Our target was a bacterial protein containing a (2Fe-2S) ferredoxin domain. The site was a patch of strands bearing aromatic and aliphatic side chains, bordered by loops, one positively charged, and by the C-terminal tail.

Here is the target: MATVNDDINLAQAAPVTTAPLQRHVFVCTGKSCQANNSQAVLETFWAQLAERGLLYGKRGQMDGTVIVTTCGSIGLCQCGPAVLVYPDGVWYYNVQPDDVAEIADSHLVNNQPVQRLLARHLPLPV

And here is the 63-residue minibinder we began with: QLRRLIRQLIFVIQIILFLIEMLRNGEDGDDEESDDLRVAIRWYIRIARRIIRMIIREIRRNS

The predicted pose of the binder on its target:
């Protein structure tokens, strides 16, 4: 980890500024993204990532490297993907709750995207 | 390639704006959910800064 003091200008030693995130998972819950299973997928991500110590939340009381949010109807979900992982830029379609453990273990722990679910790969620079 | 970097930056800015809108739609602004959104926003800002530095280097290389 690079030095922490380079980032002090805007935040005064708040724990929020030092969170060690590596990934952001979007779960699509909009109508155009098949809402019937989306809430169950979201809840399964929360449970499975928490169980593995991967989930970030509760102001860092859960100190994992992955934050999970929904993907609302604003802009990002117009193409209809079910689960997006950033900065990897991996878009998974047809994700069911039973798929989440495989995504957590193969992709989020071992950096190997789950190919059978993979629809797009559009990485951001890290 | 400069065009690709600019497209990536625009996309990251769109993510940041989406997260800011989620933060503004929340009440009070100091609950746990709001603080976790601010963590995500700061994280994407670091990514945006990296892309901006890459763009500046590309412009200098082509000048």
């Amino acid at each position: 980890m690079a030095t922490v003091n380079d980032d002090i200008n805007l935040a005064q030693a708040a724990p929020v500024t030092t969170a060690p995130l590596q990934r952001h998972v979007f779960v699509c819950t909009g109508k155009s993204c098949q809402a019937n299973n989306s809430q169950a997928v979201l809840e399964t991500f929360w449970a499975q990532l928490a169980e593995r110590g991967l989930l970030y939340g509760k102001r860092g009381q859960m100190d994992g490297t992955v934050i999970v949010t929904t993907c609302g109807s604003i802009g990002l979900c117009q193409c209809g993907p079910a689960v997006l992982v950033y900065p990897d830029g991996v878009w998974y379609y047809n994700v069911q709750p039973d798929d989440v453990a495989e995504i957590a273990d193969s992709h989020l722990v071992n950096n190997q995207p789950v190919q059978r679910l993979l629809a797009r790969h559009l990485p951001l620079p890290v | 390639q400069l065009r690709r970097l600019i497209r990536q930056l625009i996309f990251v800015i769109q993510i940041i704006l989406f997260l800011i809108e989620m933060l503004r739609n929340g009440e009070d602004g100091d609950d746990e959910e709001s603080d976790d959104l601010r963590v995500a926003i700061r994280w994407y800002i670091r990514i945006a800064r990296r892309i901006i530095r890459m763009i500046i280097r590309e412009i200098r290389r082509n000048s």

Every structure and binding effect I describe was inferred by computation, and none was measured.

The binder's first helix laid F11, I15 and F18 against the target, while its second contributed W43, Y44 and an acidic stretch facing the target's K58 and R59. Each mutant was built on, and compared with, the best design so far, which I'll call the reference. All mutations were in the binder.

We began with Q8M, F18I and E32P, which left predicted binding about unchanged. Methionine gave up a hydrogen bond to the backbone of target P123, isoleucine kept only target I74 among the ring's partners, and proline lost touch with the basic loop. Those contacts appeared dispensable, though new packing against target Y86 may have compensated. The starting design remained the reference.

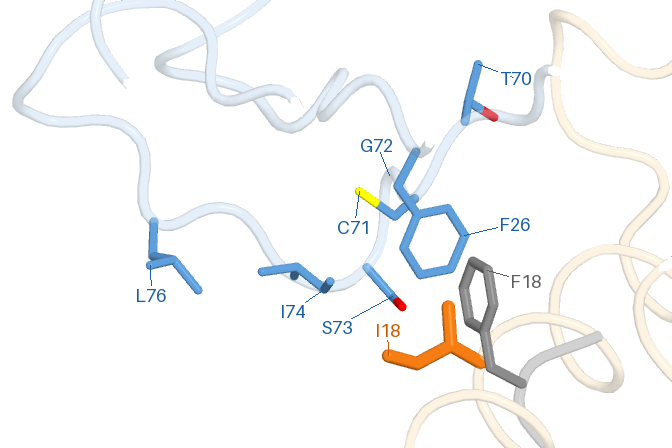
F18I is shown with the old side chain gray, the new one orange, and target residues including F26, C71 and I74 blue. Dashes in these pictures mark polar contacts in a single prediction; the discussion ignores those that don't recur across predictions.

With F11Y, Y44F and R49K, computed binding went down. The mutant could not be placed reliably, so we have only the old contacts to go on. Removing Y44's hydroxyl may have cost its hydrogen bond to target H24, while adding one to F11 may have suited the target's nonpolar L76 poorly.

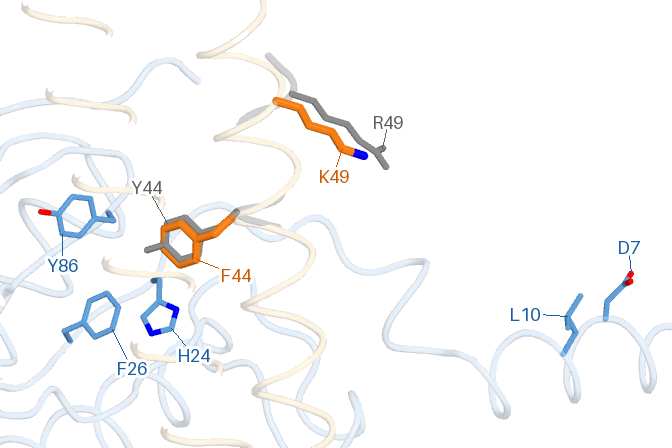
Y44F and R49K appear with target D7, L10, H24 and Y86.

The combination Q8M, E32G and V39I was predicted to be harmful. No dependable arrangement emerged. Since Q8M had been tolerated in other company, suspicion fell on glycine loosening the helix, or isoleucine crowding valine's place among target V16, A19, L21 and Y56.

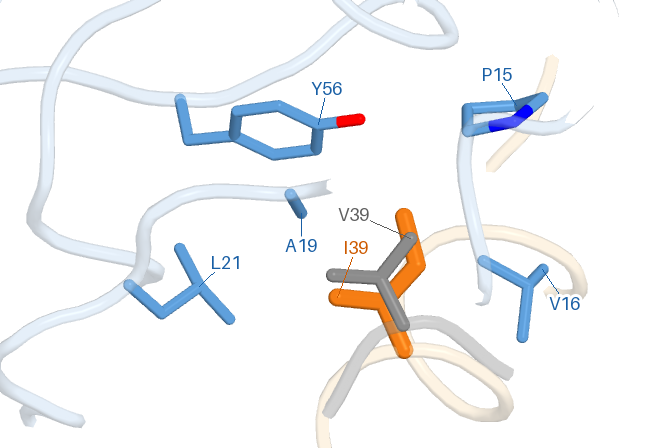
V39I is drawn among target V16, A19, L21 and Y56.

Next came V12I, D36E, A40E and R46K, and predicted binding was much weaker. D36 had hydrogen-bonded to the backbone of the target's basic loop, and A40 had rested on target I67. Longer acidic side chains might have fitted neither spot, although the mutant's position was too uncertain to tell.

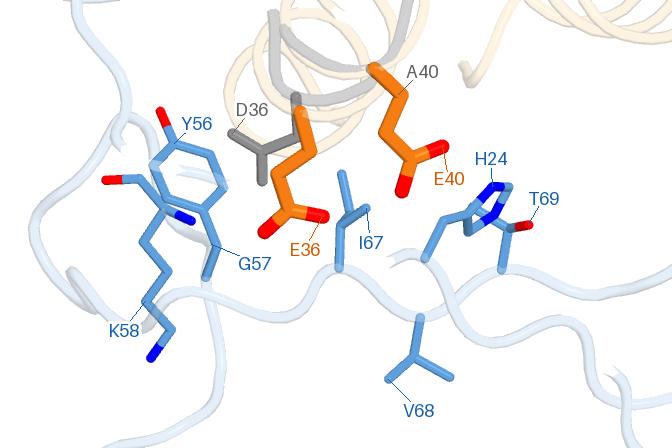
D36E and A40E are laid onto the earlier pose, with target Y56, K58 and I67.

For D35E, D36P, A40Y and W43S, the modelled interaction got far weaker. Again there was no trustworthy structure. Serine could hardly have replaced W43, which had spread across target L21 to H24 and hydrogen-bonded to the backbone there. Proline in a helix and extra bulk at position 40 were also plausible causes.

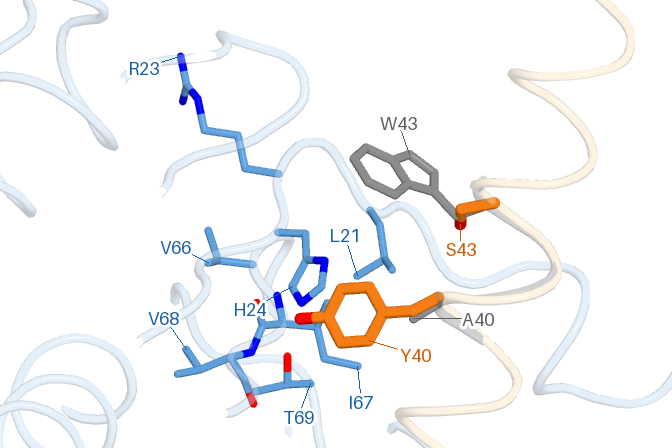
W43S and A40Y are laid onto the earlier pose, with target L21, H24 and I67.

With Q8A, V12D and R42H, computed binding went up sharply. Alanine kept contact with target P125 but lost glutamine's hydrogen bond. Aspartate grazed target Y86, whereas valine had leaned on L124, and histidine retained target V16 while releasing T17. Meanwhile, binder L5, F11 and I15 gained packing against target P125, L124 and Y86, respectively. Perhaps the first helix settled in better, but no single mutation could take the credit. This became the reference.

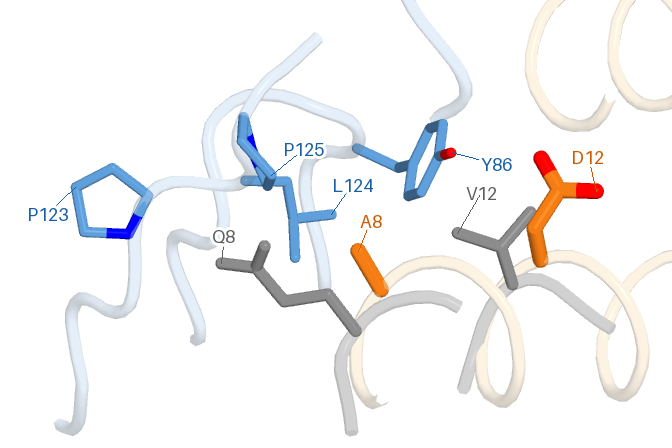
Q8A and V12D appear with target Y86, P123, L124 and P125.

E32Y, L37T and I47F together greatly reduced predicted binding. Tyrosine left the target's basic loop for backbone hydrogen bonds to Y56 and V68, threonine made no lasting contact, and phenylalanine traded target V126 for P87. Binder F11 also lost target L124, so a looser hold on the tail may have outweighed the new bonds.

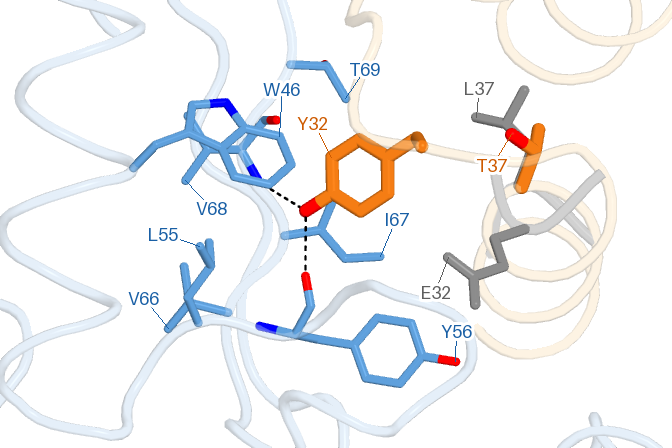
E32Y and L37T appear with target Y56, V68 and T69, with the old binder laid onto the new pose.

After D31E, E33L, Y44H and M54R, predicted binding was stronger. Methionine had only brushed target P125, whereas arginine lay against it and hydrogen-bonded to its backbone, a natural role for a long donor. Histidine preserved tyrosine's bond to target H24, E31's backbone bonded to target R59, and L33 had no regular partner. Binder D12 also gained a hydrogen bond to target Y86. The added polar contacts plausibly helped, and all four mutations were carried forward.

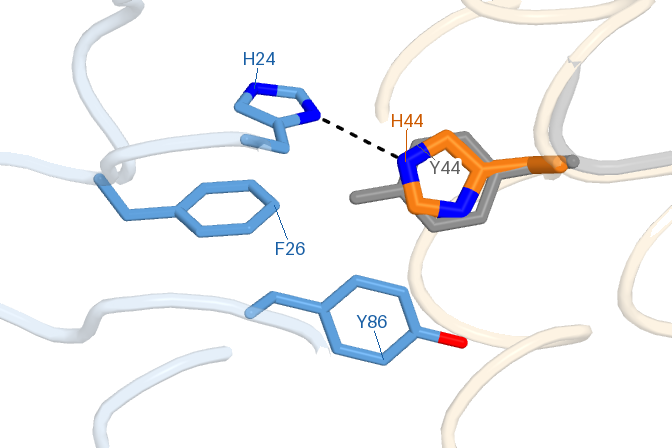
Y44H is drawn with target H24, F26 and Y86.

The mutant carrying D12F, V39L and H44S showed a steep drop in computed binding. Phenylalanine replaced the hydrogen bond to target Y86 with packing, leucine exchanged target P15 and V16 for A19, and serine still bonded to target H24. The binder shifted, and its F11 lost target Y86 and L124, suggesting that the altered sizes had unseated it.

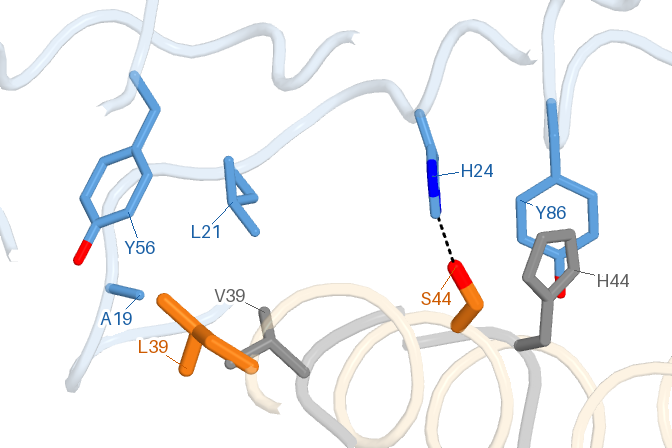
V39L and H44S appear with target H24, Y56 and Y86, with the old binder laid onto the new pose.

A8F, V39K and R46Q were predicted to be very harmful. Phenylalanine touched more of the target's tail, including L124, but binder F11 lost that same residue. Lysine brought charge into valine's largely nonpolar surroundings, and glutamine dropped arginine's hydrogen bond to the backbone of target V16. Any of these could have contributed.

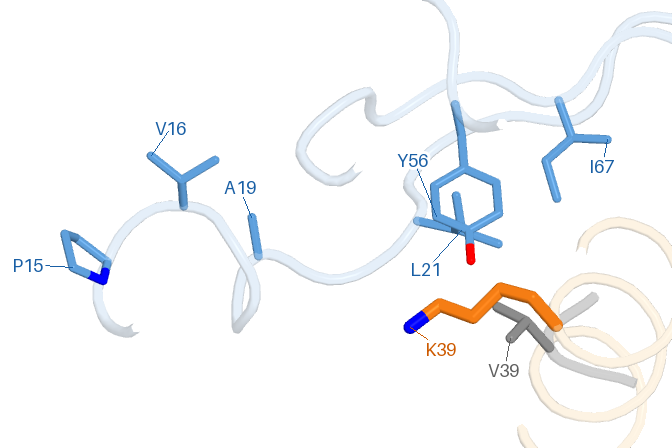
V39K is shown among target V16, L21 and Y56.

With E31W, D35W and D36M, the modelled interaction became much weaker. The hydrogen bonds from positions 31 and 36 to the basic loop disappeared, as did D35's salt bridge to target R59. W35 reached target A13, A14 and Y56, and M36 reached I67 and T69, but those contacts apparently could not replace acids facing a positive loop.

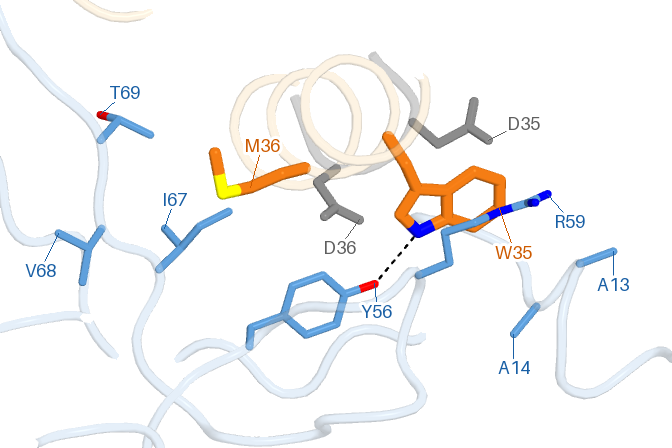
D36M and D35W appear with target Y56, R59, I67 and T69.

Then came M22Q, E32D and L37K, and predicted binding was improved. Two previously idle positions engaged: glutamine hydrogen-bonded to the backbone of target T70, and lysine lay against target T69. D32 stayed beside target K58. Binder D30 gained a salt bridge to target R59, while D35 paired with K58 instead. Long polar side chains seemed to suit these threonines, and the mutant became the reference.

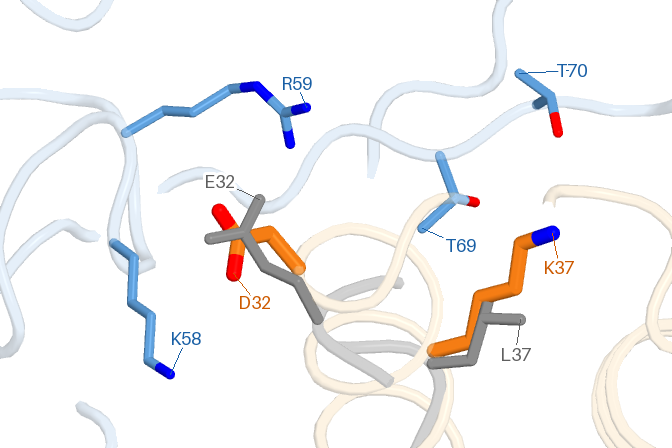
E32D and L37K appear with target K58, R59 and T69, with the old binder laid onto the new pose.

I15V, D35S, R50Y and R54Y sent computed binding a long way down. The shorter valine no longer reached target Y86, serine gave up the salt bridge to target K58, and Y54 lacked arginine's bond to the backbone of target P125. The tyrosines found packing on target L10 and V126, seemingly too little to compensate.

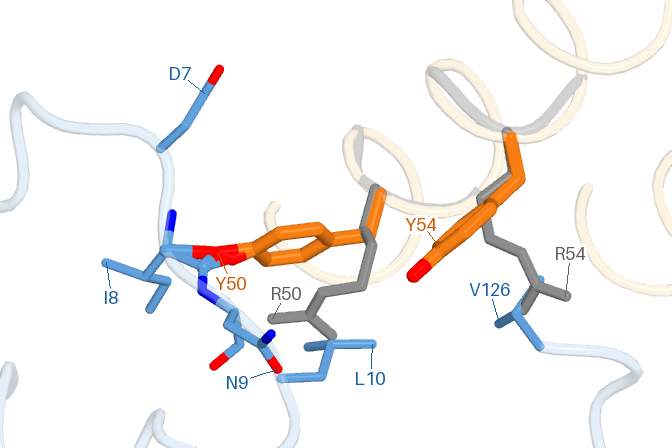
R50Y and R54Y appear with target L10 and V126, with the old binder laid onto the new pose.

F11M, F18M and R46T were predicted to be essentially harmless. M11 kept the ring's contacts with target L84, W91 and L124, though not Y86, and M18 added target F26 and I74 to C71. R46 had had little contact to lose. Flexible hydrophobic chains seemed adequate substitutes for the rings, but with no clear gain the reference stayed.

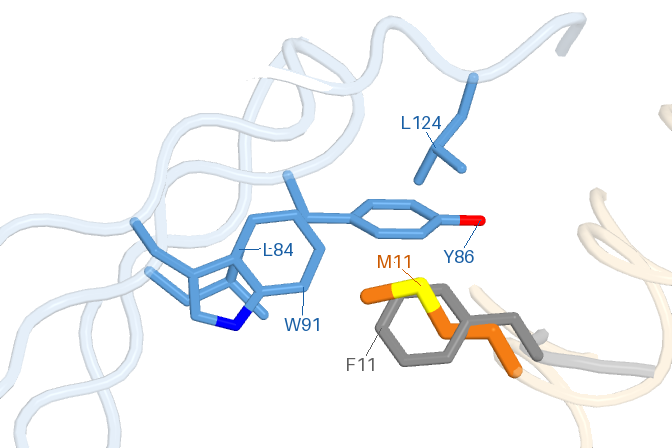
F11M is drawn among target L84, Y86, W91 and L124.

For D28E, L33M and I51N, predicted binding was far weaker. Position 28 had no stable contact before or after, methionine moved from target T69 to W46, and asparagine lost isoleucine's packing on target V126. A polar amide probably suited that nonpolar tail badly, and losing binder D30's salt bridge may have added to the cost.

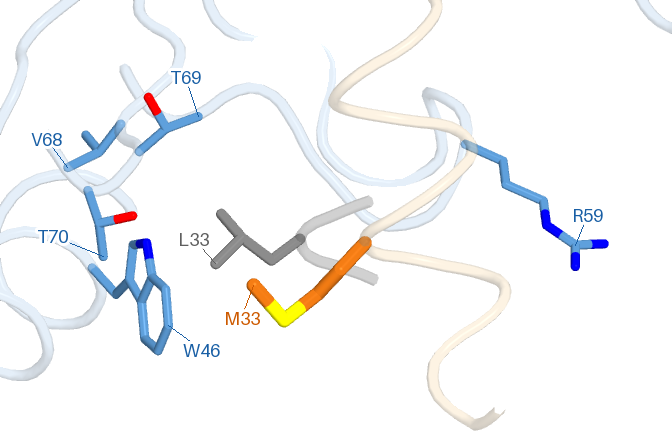
L33M appears with target W46, R59 and T69.

With R4L, I47E and R50K, the modelled interaction got weaker. Leucine sat more fully on target P125, and lysine lost only a glancing contact. Glutamate, however, surrendered isoleucine's packing against target Y86 and V126, and binder I51 lost V126 too. Charge in this hydrophobic patch was a likely cause.

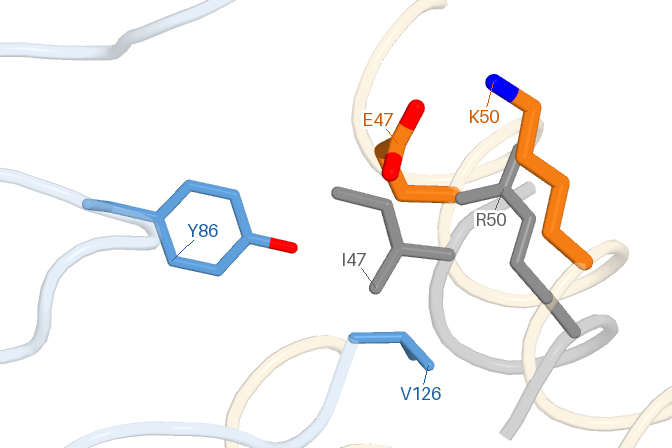
I47E and R50K are shown with target Y86 and V126.

The best design overall therefore carried Q8A, V12D, M22Q, D31E, E32D, E33L, L37K, R42H, Y44H and M54R, and its predicted binding was far stronger than at the start, with a confidently modelled interface.

Here is its sequence: QLRRLIRALIFDIQIILFLIEQLRNGEDGDEDLSDDKRVAIHWHIRIARRIIRRIIREIRRNS

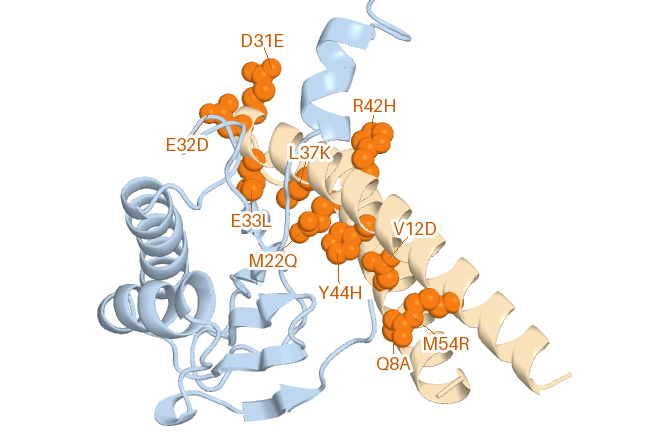
The whole final complex has the target pale blue and the binder pale orange, with side chains that differ from the start as orange spheres.

So what did this target want from a binder? Mutations always came in groups, so the answer for any one position is an inference. On the first helix, the predictions favored hydrophobic side chains at 11, 15 and 18, facing target W91, Y86, F26 and C71, with methionine acceptable at 11 and 18. Around these they favored a small residue at 8, aspartate at 12 to bond with target Y86, and glutamine at 22 to reach the backbone of target T70.

On the second helix, they favored tryptophan at 43, a compact valine and alanine at 39 and 40, and a hydrogen-bonding ring at 44 for target H24. Leucine at 33 and lysine at 37 covered target T69, while acids at 30, 32 and 35 complemented the basic loop. The target's tail was best served by isoleucines at 47 and 51 and arginine at 54. The predictions argued against swapping the acids for bulky hydrophobics, putting polar or charged groups at 39, 47 or 51, and adding large rings whose new contacts came at the expense of the hold on target L124.